# Designing a minibinder against tRNA (cytidine(34)-2'-O)-methyltransferase

The target, tRNA (cytidine(34)-2'-O)-methyltransferase: MNNQTSLHLPFNVVLVEPEIPPNTGSIARLCGATETVLHLVRPLGFSTDDKHLKRAGLDYWHFVDIRYWDSLDQFLAEQAETRLFFFTTKVAASYTEASFHPGDFLIFGKETKGLPKEILQLYHERCYTLPMPNPNIRSLNLAMTAGIVLYEALRQNSK

The starting binder, 74 residues long: SSSSDEEEAKEIDNFMYSLLGRMGKRWIERAKKAGSGKKPIRQLKALYKRAKIRGASKKVENLYNEILAELEAV

Here is the predicted structure of the unmutated complex.
């Protein structure tokens, strides 16, 4: 039986200037499986034309609702009225403290540097972290982080 | 407040001024292409509200008013 839950807006996962193709590929699969919209904010550290996608073995890419943005400025301008949540190691508030609603935007930075400091300051009350109790581990893999946060958002909104 | 608090506030304000300028240019271009400023005006106001929460300066307010006037003229 096909369970269609058309009454909820999809969540949105946003990757700002992602650099590592396997991470983005894993997140694309995650988004496809959960009917989540994937947003890719340029510049990307890899090509997304059909030729490169086939060589990388990402045949499912065309089954994911993927939106492209020319820059973070463009994204912020277009989404200025929406609920934006930023995930960073630079704050203390845990992602579990956020209250997620259908249609929310879950925003993640590039693998090497995360999100711009100025954006985190401008949106300070919308910034959350994934707690890492071991002080010798400073970050998690981008795909793991996106999966954890997305499934918490889905958990809060089940049923 | 300390001098470091004042420096941080100035840095945030300079960034907001620069961001608003870059986004305002895009909003004006989009409004002219669409023939309507209605959506860009809502987006501008949403961004400026956020800038006010962070303590927007007079220069940021002046830029906001300039962009708003251009959007309303579309």
């Amino acid at each position: 039986m096909n369970n269609q839950t058309s009454l909820h807006l999809p969540f949105n996962v946003v990757l700002v200037e992602p650099e590592i193709p396997p991470n983005t590929g894993s997140i694309a699969r995650l988004c496809g499986a959960t009917e989540t919209v994937l947003h890719l904010v340029r510049p990307l550290g890899f090509s997304t034309d059909d030729k490169h996608l086939k060589r990388a073995g990402l045949d499912y890419w065309h089954f994911v609702d993927i939106r492209y943005w020319d820059s973070l400025d463009q994204f912020l301008a277009e989404q200025a009225e929406t609920r934006l949540f930023f995930f960073t190691t630079k704050v203390a508030a845990s992602y579990t403290e956020a209250s997620f609603h259908p249609g929310d935007f879950l925003i993640f930075g590039k693998e090497t540097k995360g999100l711009p400091k100025e954006i985190l300051q401008l949106y300070h009350e919308r910034c959350y972290t994934l707690p890492m109790p071991n002080p010798n581990i400073r970050s998690l893999n981008l795909a793991m982080t996106a999966g954890i946060v997305l499934y918490e958002a889905l958990r809060q909104n089940s049923k | 407040s300390s001098s470091s608090d004042e420096e941080e506030a100035k840095e945030i304000d300079n960034f907001m001024y620069s961001l608003l300028g870059r986004m305002g240019k895009r909003w004006i271009e989009r409004a002219k292409k669409a023939g309507s400023g209605k959506k860009p005006i809502r987006q501008l106001k949403a961004l400026y509200k956020r800038a006010k929460i962070r303590g927007a300066s007079k220069k940021v307010e002046n830029l906001y008013n300039e962009i708003l006037a251009e959007l309303e003229a579309v």

Two binder helices face two stretches of the target. One, around Asp73 to Glu81, sets nonpolar Leu76, Ala77 and Ala80 among acidic residues. The other, Lys117 to Arg126, surrounds Ile119, Leu122 and Tyr123 with polar and charged side chains. Below, residues numbered 71 or higher are the target's, and the rest are the binder's.

All structures and binding outcomes here are computed, not measured. Each mutant is made from and compared with the template, the best design so far.

1. Glu8 to Leu and Gln43 to Asn. Glu8 grazes target Gln121, while Gln43 hydrogen-bonds to the backbone of Ala77 and Glu78 and rests on Ala80. Applied to the template, the pair is predicted to disfavor binding. No reliable pose emerges. Asn may be too short to reach that backbone, but either mutation could be responsible.

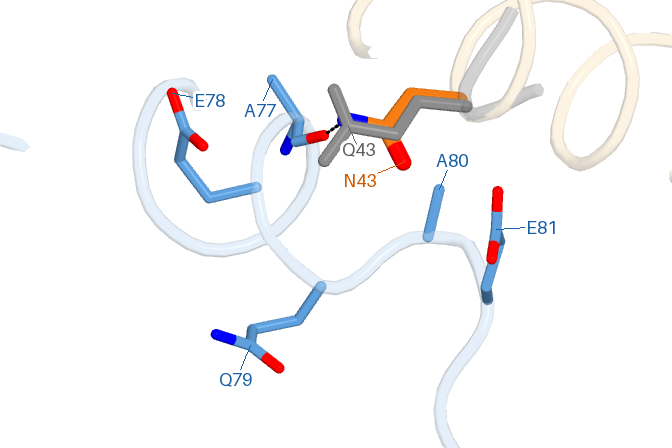
Gln43 to Asn, with the old side chain gray, the new one orange and target Ala77 through Glu81 blue. Dashes in these pictures mark polar contacts in a single prediction; only those that persist from model to model count as bonds in the text.

2. Trp27 to Leu and Arg50 to Ile. Trp27 lies against target Ala77; Arg50 touches Leu122 and Tyr123 and forms a salt bridge with Glu125, near the like-charged Arg126. With these mutations, predicted affinity will probably stay put, and the template is kept. Both new side chains preserve the packing. Losing the salt bridge may be offset by relief from Arg126 repulsion.

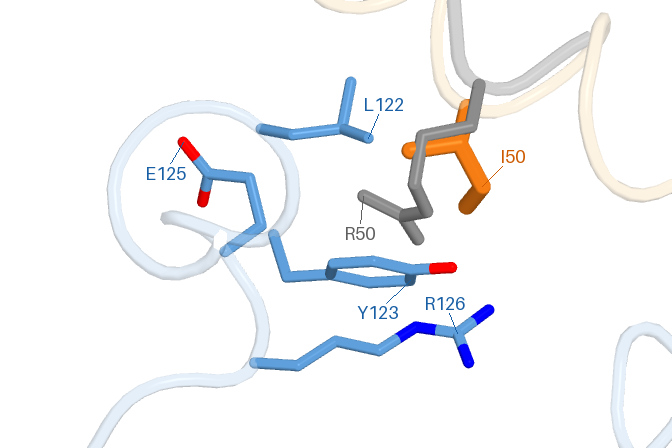
Arg50 to Ile beside target Leu122, Tyr123, Glu125 and Arg126.

3. Phe15 to Met. The ring sits against target Glu118 and Ile119. The substitution sharply reduces predicted affinity, leaving no dependable pose. In this template, flexible Met may not replace the broad, rigid surface of Phe.

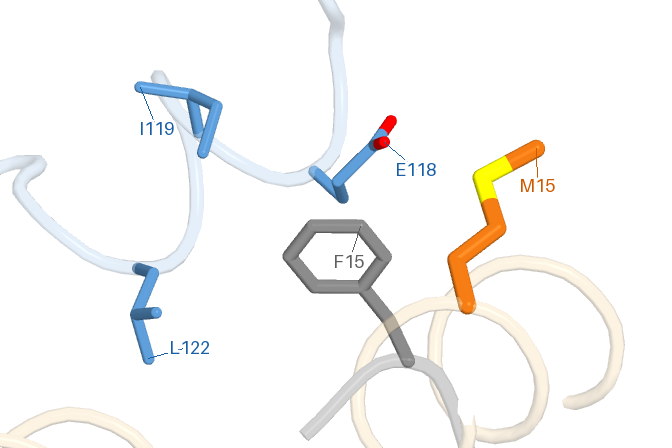
Phe15 to Met beside target Glu118, Ile119 and Leu122.

4. Ala46 to Gly and Arg54 to Met. Ala46 touches target Ala80 and Glu81; Arg54 hydrogen-bonds to the Gln121 backbone and leans on Leu122. With both in place, modelled binding falls, and the binder's placement is uncertain. Gly could loosen the helix, and the Met side chain cannot donate that hydrogen bond.

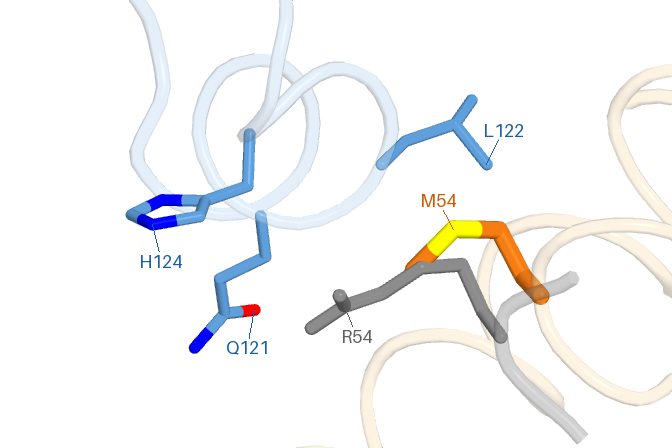
Arg54 to Met beside target Gln121, Leu122 and His124.

5. Glu11 to Asp and Phe15 to His. Glu11 brushes target Lys117, and Phe15 covers Glu118 and Ile119. The computed binding outlook is likely negative. There is no trustworthy pose to inspect, but polar His may suit Ile119 poorly, and Asp has less reach toward Lys117.

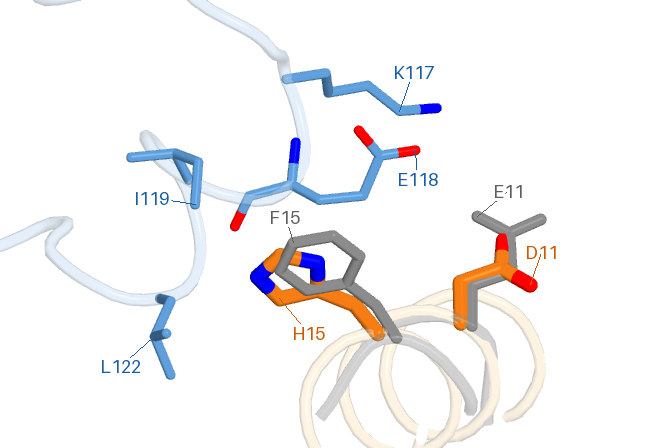
Phe15 to His and Glu11 to Asp, laid onto the template's pose, with target Lys117, Glu118, Ile119 and Leu122.

6. Met23 to Leu and Leu47 to Ile. Met23 contacts target Leu76 and Ala77, while Leu47 scarcely reaches Leu122 and Tyr123. In this model, the pair appears to leave the binder far better at binding, and this mutant becomes the template. Leu23 adds contact with Asp73, and Ile47 settles against Ala80 and Leu122, spanning both stretches. Elsewhere, binder Glu11 gains a salt bridge to Lys117, and Phe15 shifts from Ile119 toward Lys117. The residues stay hydrophobic, so better shape fit is the likely reason, though neither mutation can be credited alone.

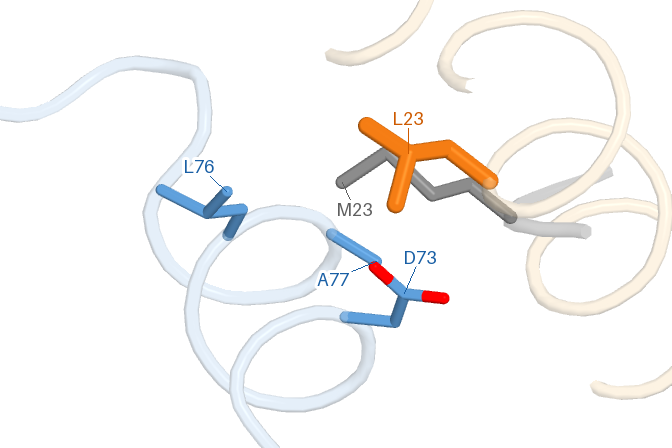
Met23 to Leu beside target Asp73, Leu76 and Ala77.

7. Gln43 to Met. Gln43 hydrogen-bonds to the target backbone at Ala77 and Glu78 and touches Ala80 and Glu81. Applied to the template, the mutation is expected to disfavor binding. Met lies against Glu78, Ala80 and Glu81 without the hydrogen bonds, suggesting that packing cannot substitute for the amide.

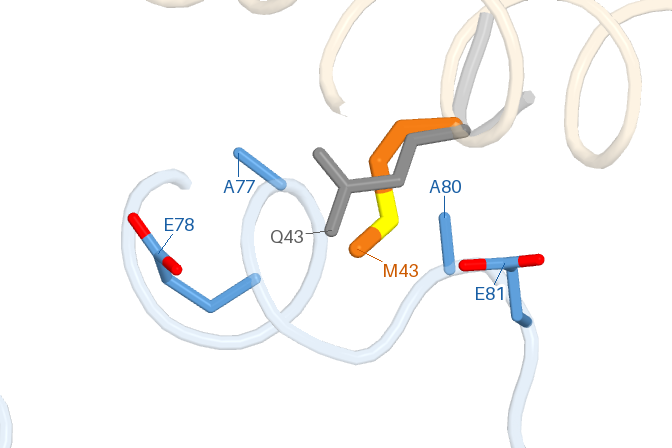
Gln43 to Met beside target Ala77, Glu78, Ala80 and Glu81.

8. Trp27 to Leu and Arg54 to Gln. Trp27 now both touches target Ala77 and bonds to its backbone; Arg54 hydrogen-bonds to Gln121 and His124 and contacts Leu122. With these mutations, predicted affinity will probably decrease steeply. Leu27 hardly reaches Ala77, and Gln54 keeps only Leu122. The lost hydrogen bonds plausibly matter. Leu27 is tolerated in mutant 2, but on another template, so Gln54 cannot take all the blame.

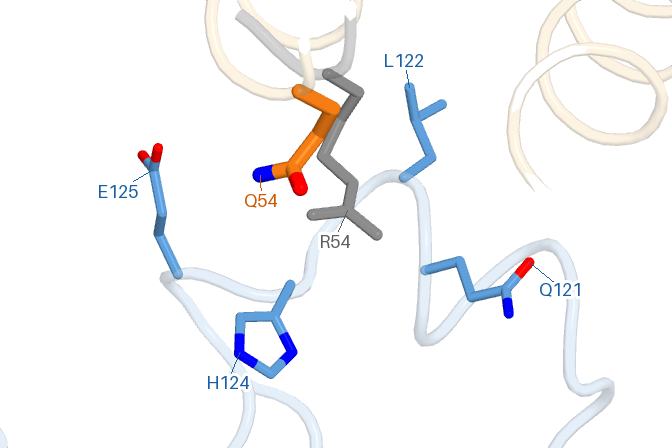
Arg54 to Gln beside target Gln121, Leu122, His124 and Glu125.

9. Phe15 to Met and Ile53 to Glu. Phe15 now rests on target Lys117 and Glu118, and Ile53 has no steady partner. The double substitution enhances predicted affinity, and both mutations join the template. Met15 keeps the ring's contacts, while Glu53 sits near the like-charged Glu125, so the contacts do not explain the gain. The contrast with mutant 3 suggests that the effect of Met15 depends on the surrounding sequence.

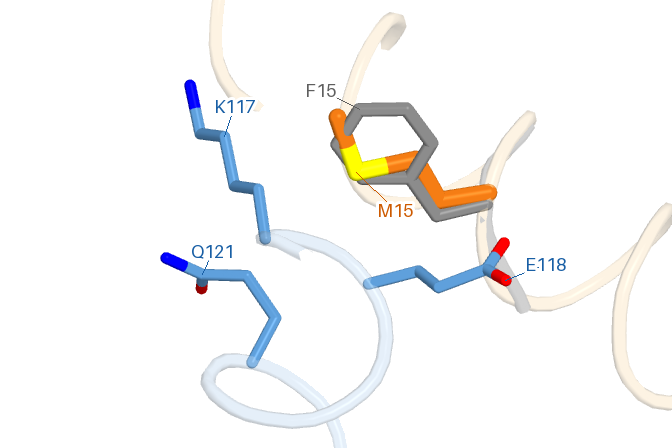
Phe15 to Met beside target Lys117, Glu118 and Gln121.

10. Arg26 to Lys and Arg50 to Glu. Arg26 hydrogen-bonds to target Ser71 and lies along Asp73, Gln74 and Ala77; Arg50 still meets Leu122, Tyr123 and Glu125. With both in place, modelled binding falls steeply, and no convincing pose remains. Glu50 may be repelled by Glu125, although Lys26 could contribute.

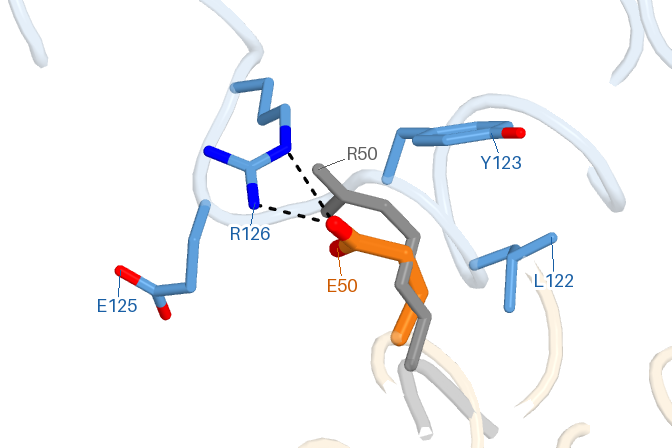
Arg50 to Glu beside target Leu122, Tyr123, Glu125 and Arg126.

11. Glu11 to Lys and Arg50 to Ser. The old residues form salt bridges with target Lys117 and Glu125, respectively. The computed binding outlook is strongly negative. Lys11 has no lasting contact. Ser50 bonds to the backbone of Gln121 and His124 and keeps Leu122, but gives up Tyr123 and Glu125. The new bonds apparently cannot repay the lost packing and charge pairs.

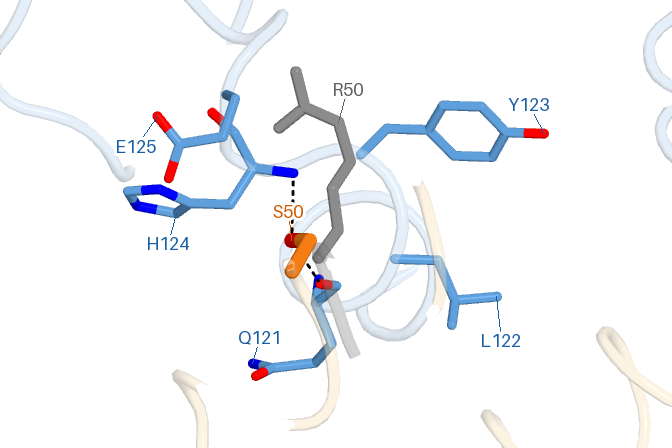
Arg50 to Ser, with the old binder laid onto the new pose, beside target Gln121 through Glu125.

12. Ala46 to His. Ala46 sits against target Ala80 and Glu81. In this model, the mutation appears to leave the binder worse at binding. His keeps both contacts and adds a hydrogen bond to the Ala80 backbone, but binder Glu11 and Met15 lose Lys117. The larger side chain may shift the binder, at a cost elsewhere.

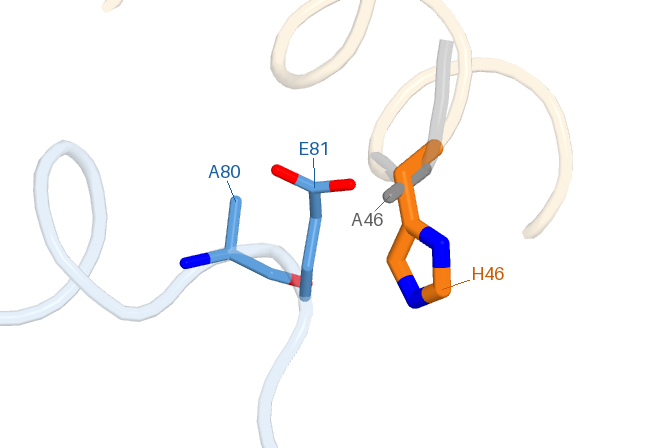
Ala46 to His beside target Ala80 and Glu81.

13. Ser4 to Asp and Arg50 to Pro. Ser4 has no stable contact, whereas Arg50 engages target Leu122, Tyr123 and Glu125. Applied to the template, the pair is predicted to disfavor binding heavily. Asp4 also finds no partner, and Pro50 touches only Glu125. Pro is the likelier cause, since it sheds packing and tends to disrupt helices.

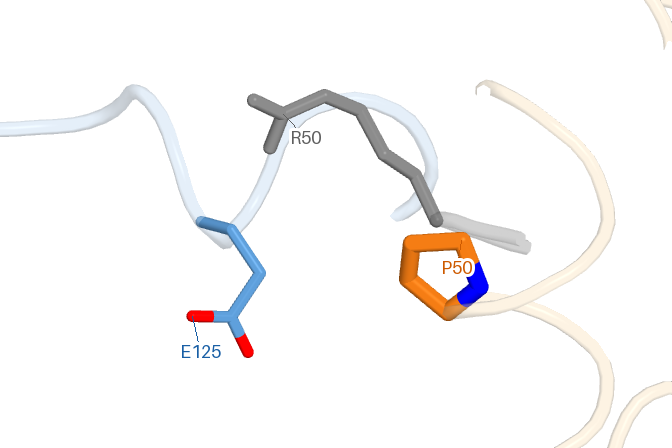
Arg50 to Pro, with the old binder laid onto the new pose, beside target Glu125.

14. Arg30 to Tyr and Ile47 to Lys. Arg30 pairs with target Glu78, and Ile47 spans Ala80 and Leu122. With these mutations, affinity is expected to decrease greatly. The pose is unresolved, but removing a salt bridge and putting charge on a nonpolar patch could each be costly.

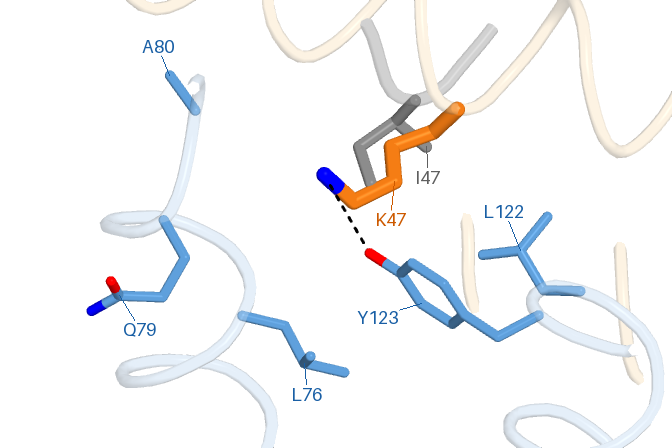
Ile47 to Lys beside target Leu76, Ala80, Leu122 and Tyr123.

15. Arg22 to Met and Ile47 to Pro. Arg22 forms salt bridges with target Asp73 and Glu118, and Ile47 contacts Ala80 and Leu122. The double substitution greatly reduces predicted affinity, with no credible pose. Met cannot pair with the acids and Pro may distort the second helix, so both could weaken links between the stretches.

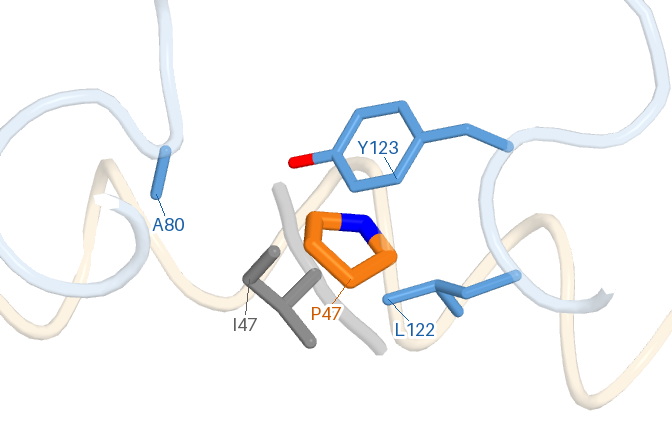
Ile47 to Pro, laid onto the template's pose, with target Ala80, Leu122 and Tyr123.

16. Arg26 to Val. Arg26 bonds to target Ser71 and touches Asp73, Gln74 and Ala77. With Val in place, modelled binding rises, and the mutation is kept. Val retains Gln74 and Ala77, while binder Arg30 gains hydrogen bonds to the Gln74 side chain and backbone. A compact residue may give Arg30, one helical turn away, room to engage.

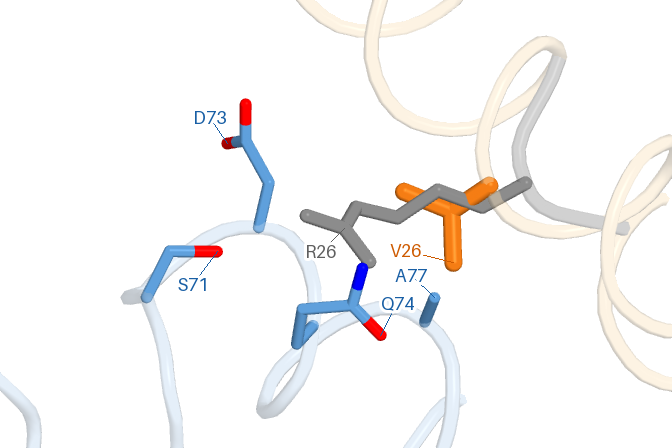
Arg26 to Val beside target Ser71, Asp73, Gln74 and Ala77.

Mutant 16 is the best design overall and is predicted to bind far better than the start, with a confidently modelled interface. It carries Phe15 to Met, Met23 to Leu, Arg26 to Val, Leu47 to Ile and Ile53 to Glu.

Its sequence: SSSSDEEEAKEIDNMMYSLLGRLGKVWIERAKKAGSGKKPIRQLKAIYKRAKERGASKKVENLYNEILAELEAV

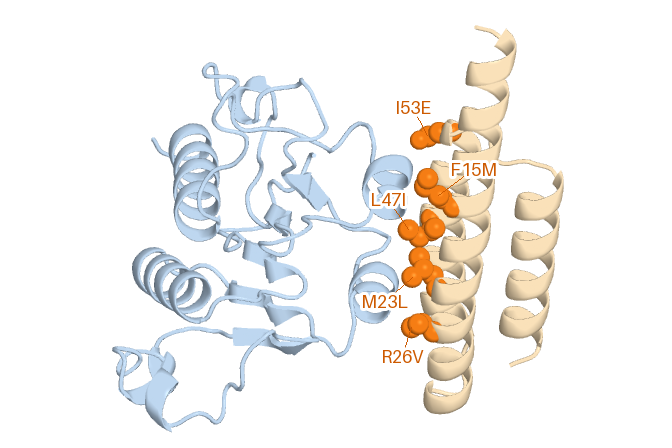
The final complex, with the target pale blue, the binder pale orange and side chains that differ from the start as orange spheres.

Against this target, the predictions favor a closely fitted nonpolar center: binder Leu23, Val26 and Trp27 around target Ala77, small Ala46 against Ala80, and Met16, Leu19 and Ile47 on Leu122. Around it they favor complementary charges, with binder Glu11 facing Lys117, Arg22 facing Asp73 and Glu118, and Arg30 facing Glu78. Binder Gln43 and Arg54 supply hydrogen-bond donors long enough to reach the target backbone. Position 50 appears to need packing against Leu122 and Tyr123, which Arg or Ile provides, while the choice of Phe or Met at 15 depends on context.

The predictions disfavor Met at 43 and His at 46. On the weaker evidence of paired mutations, they also argue against Pro in the second helix, charge at 47, Glu or Ser at 50, and Met or Gln at 54.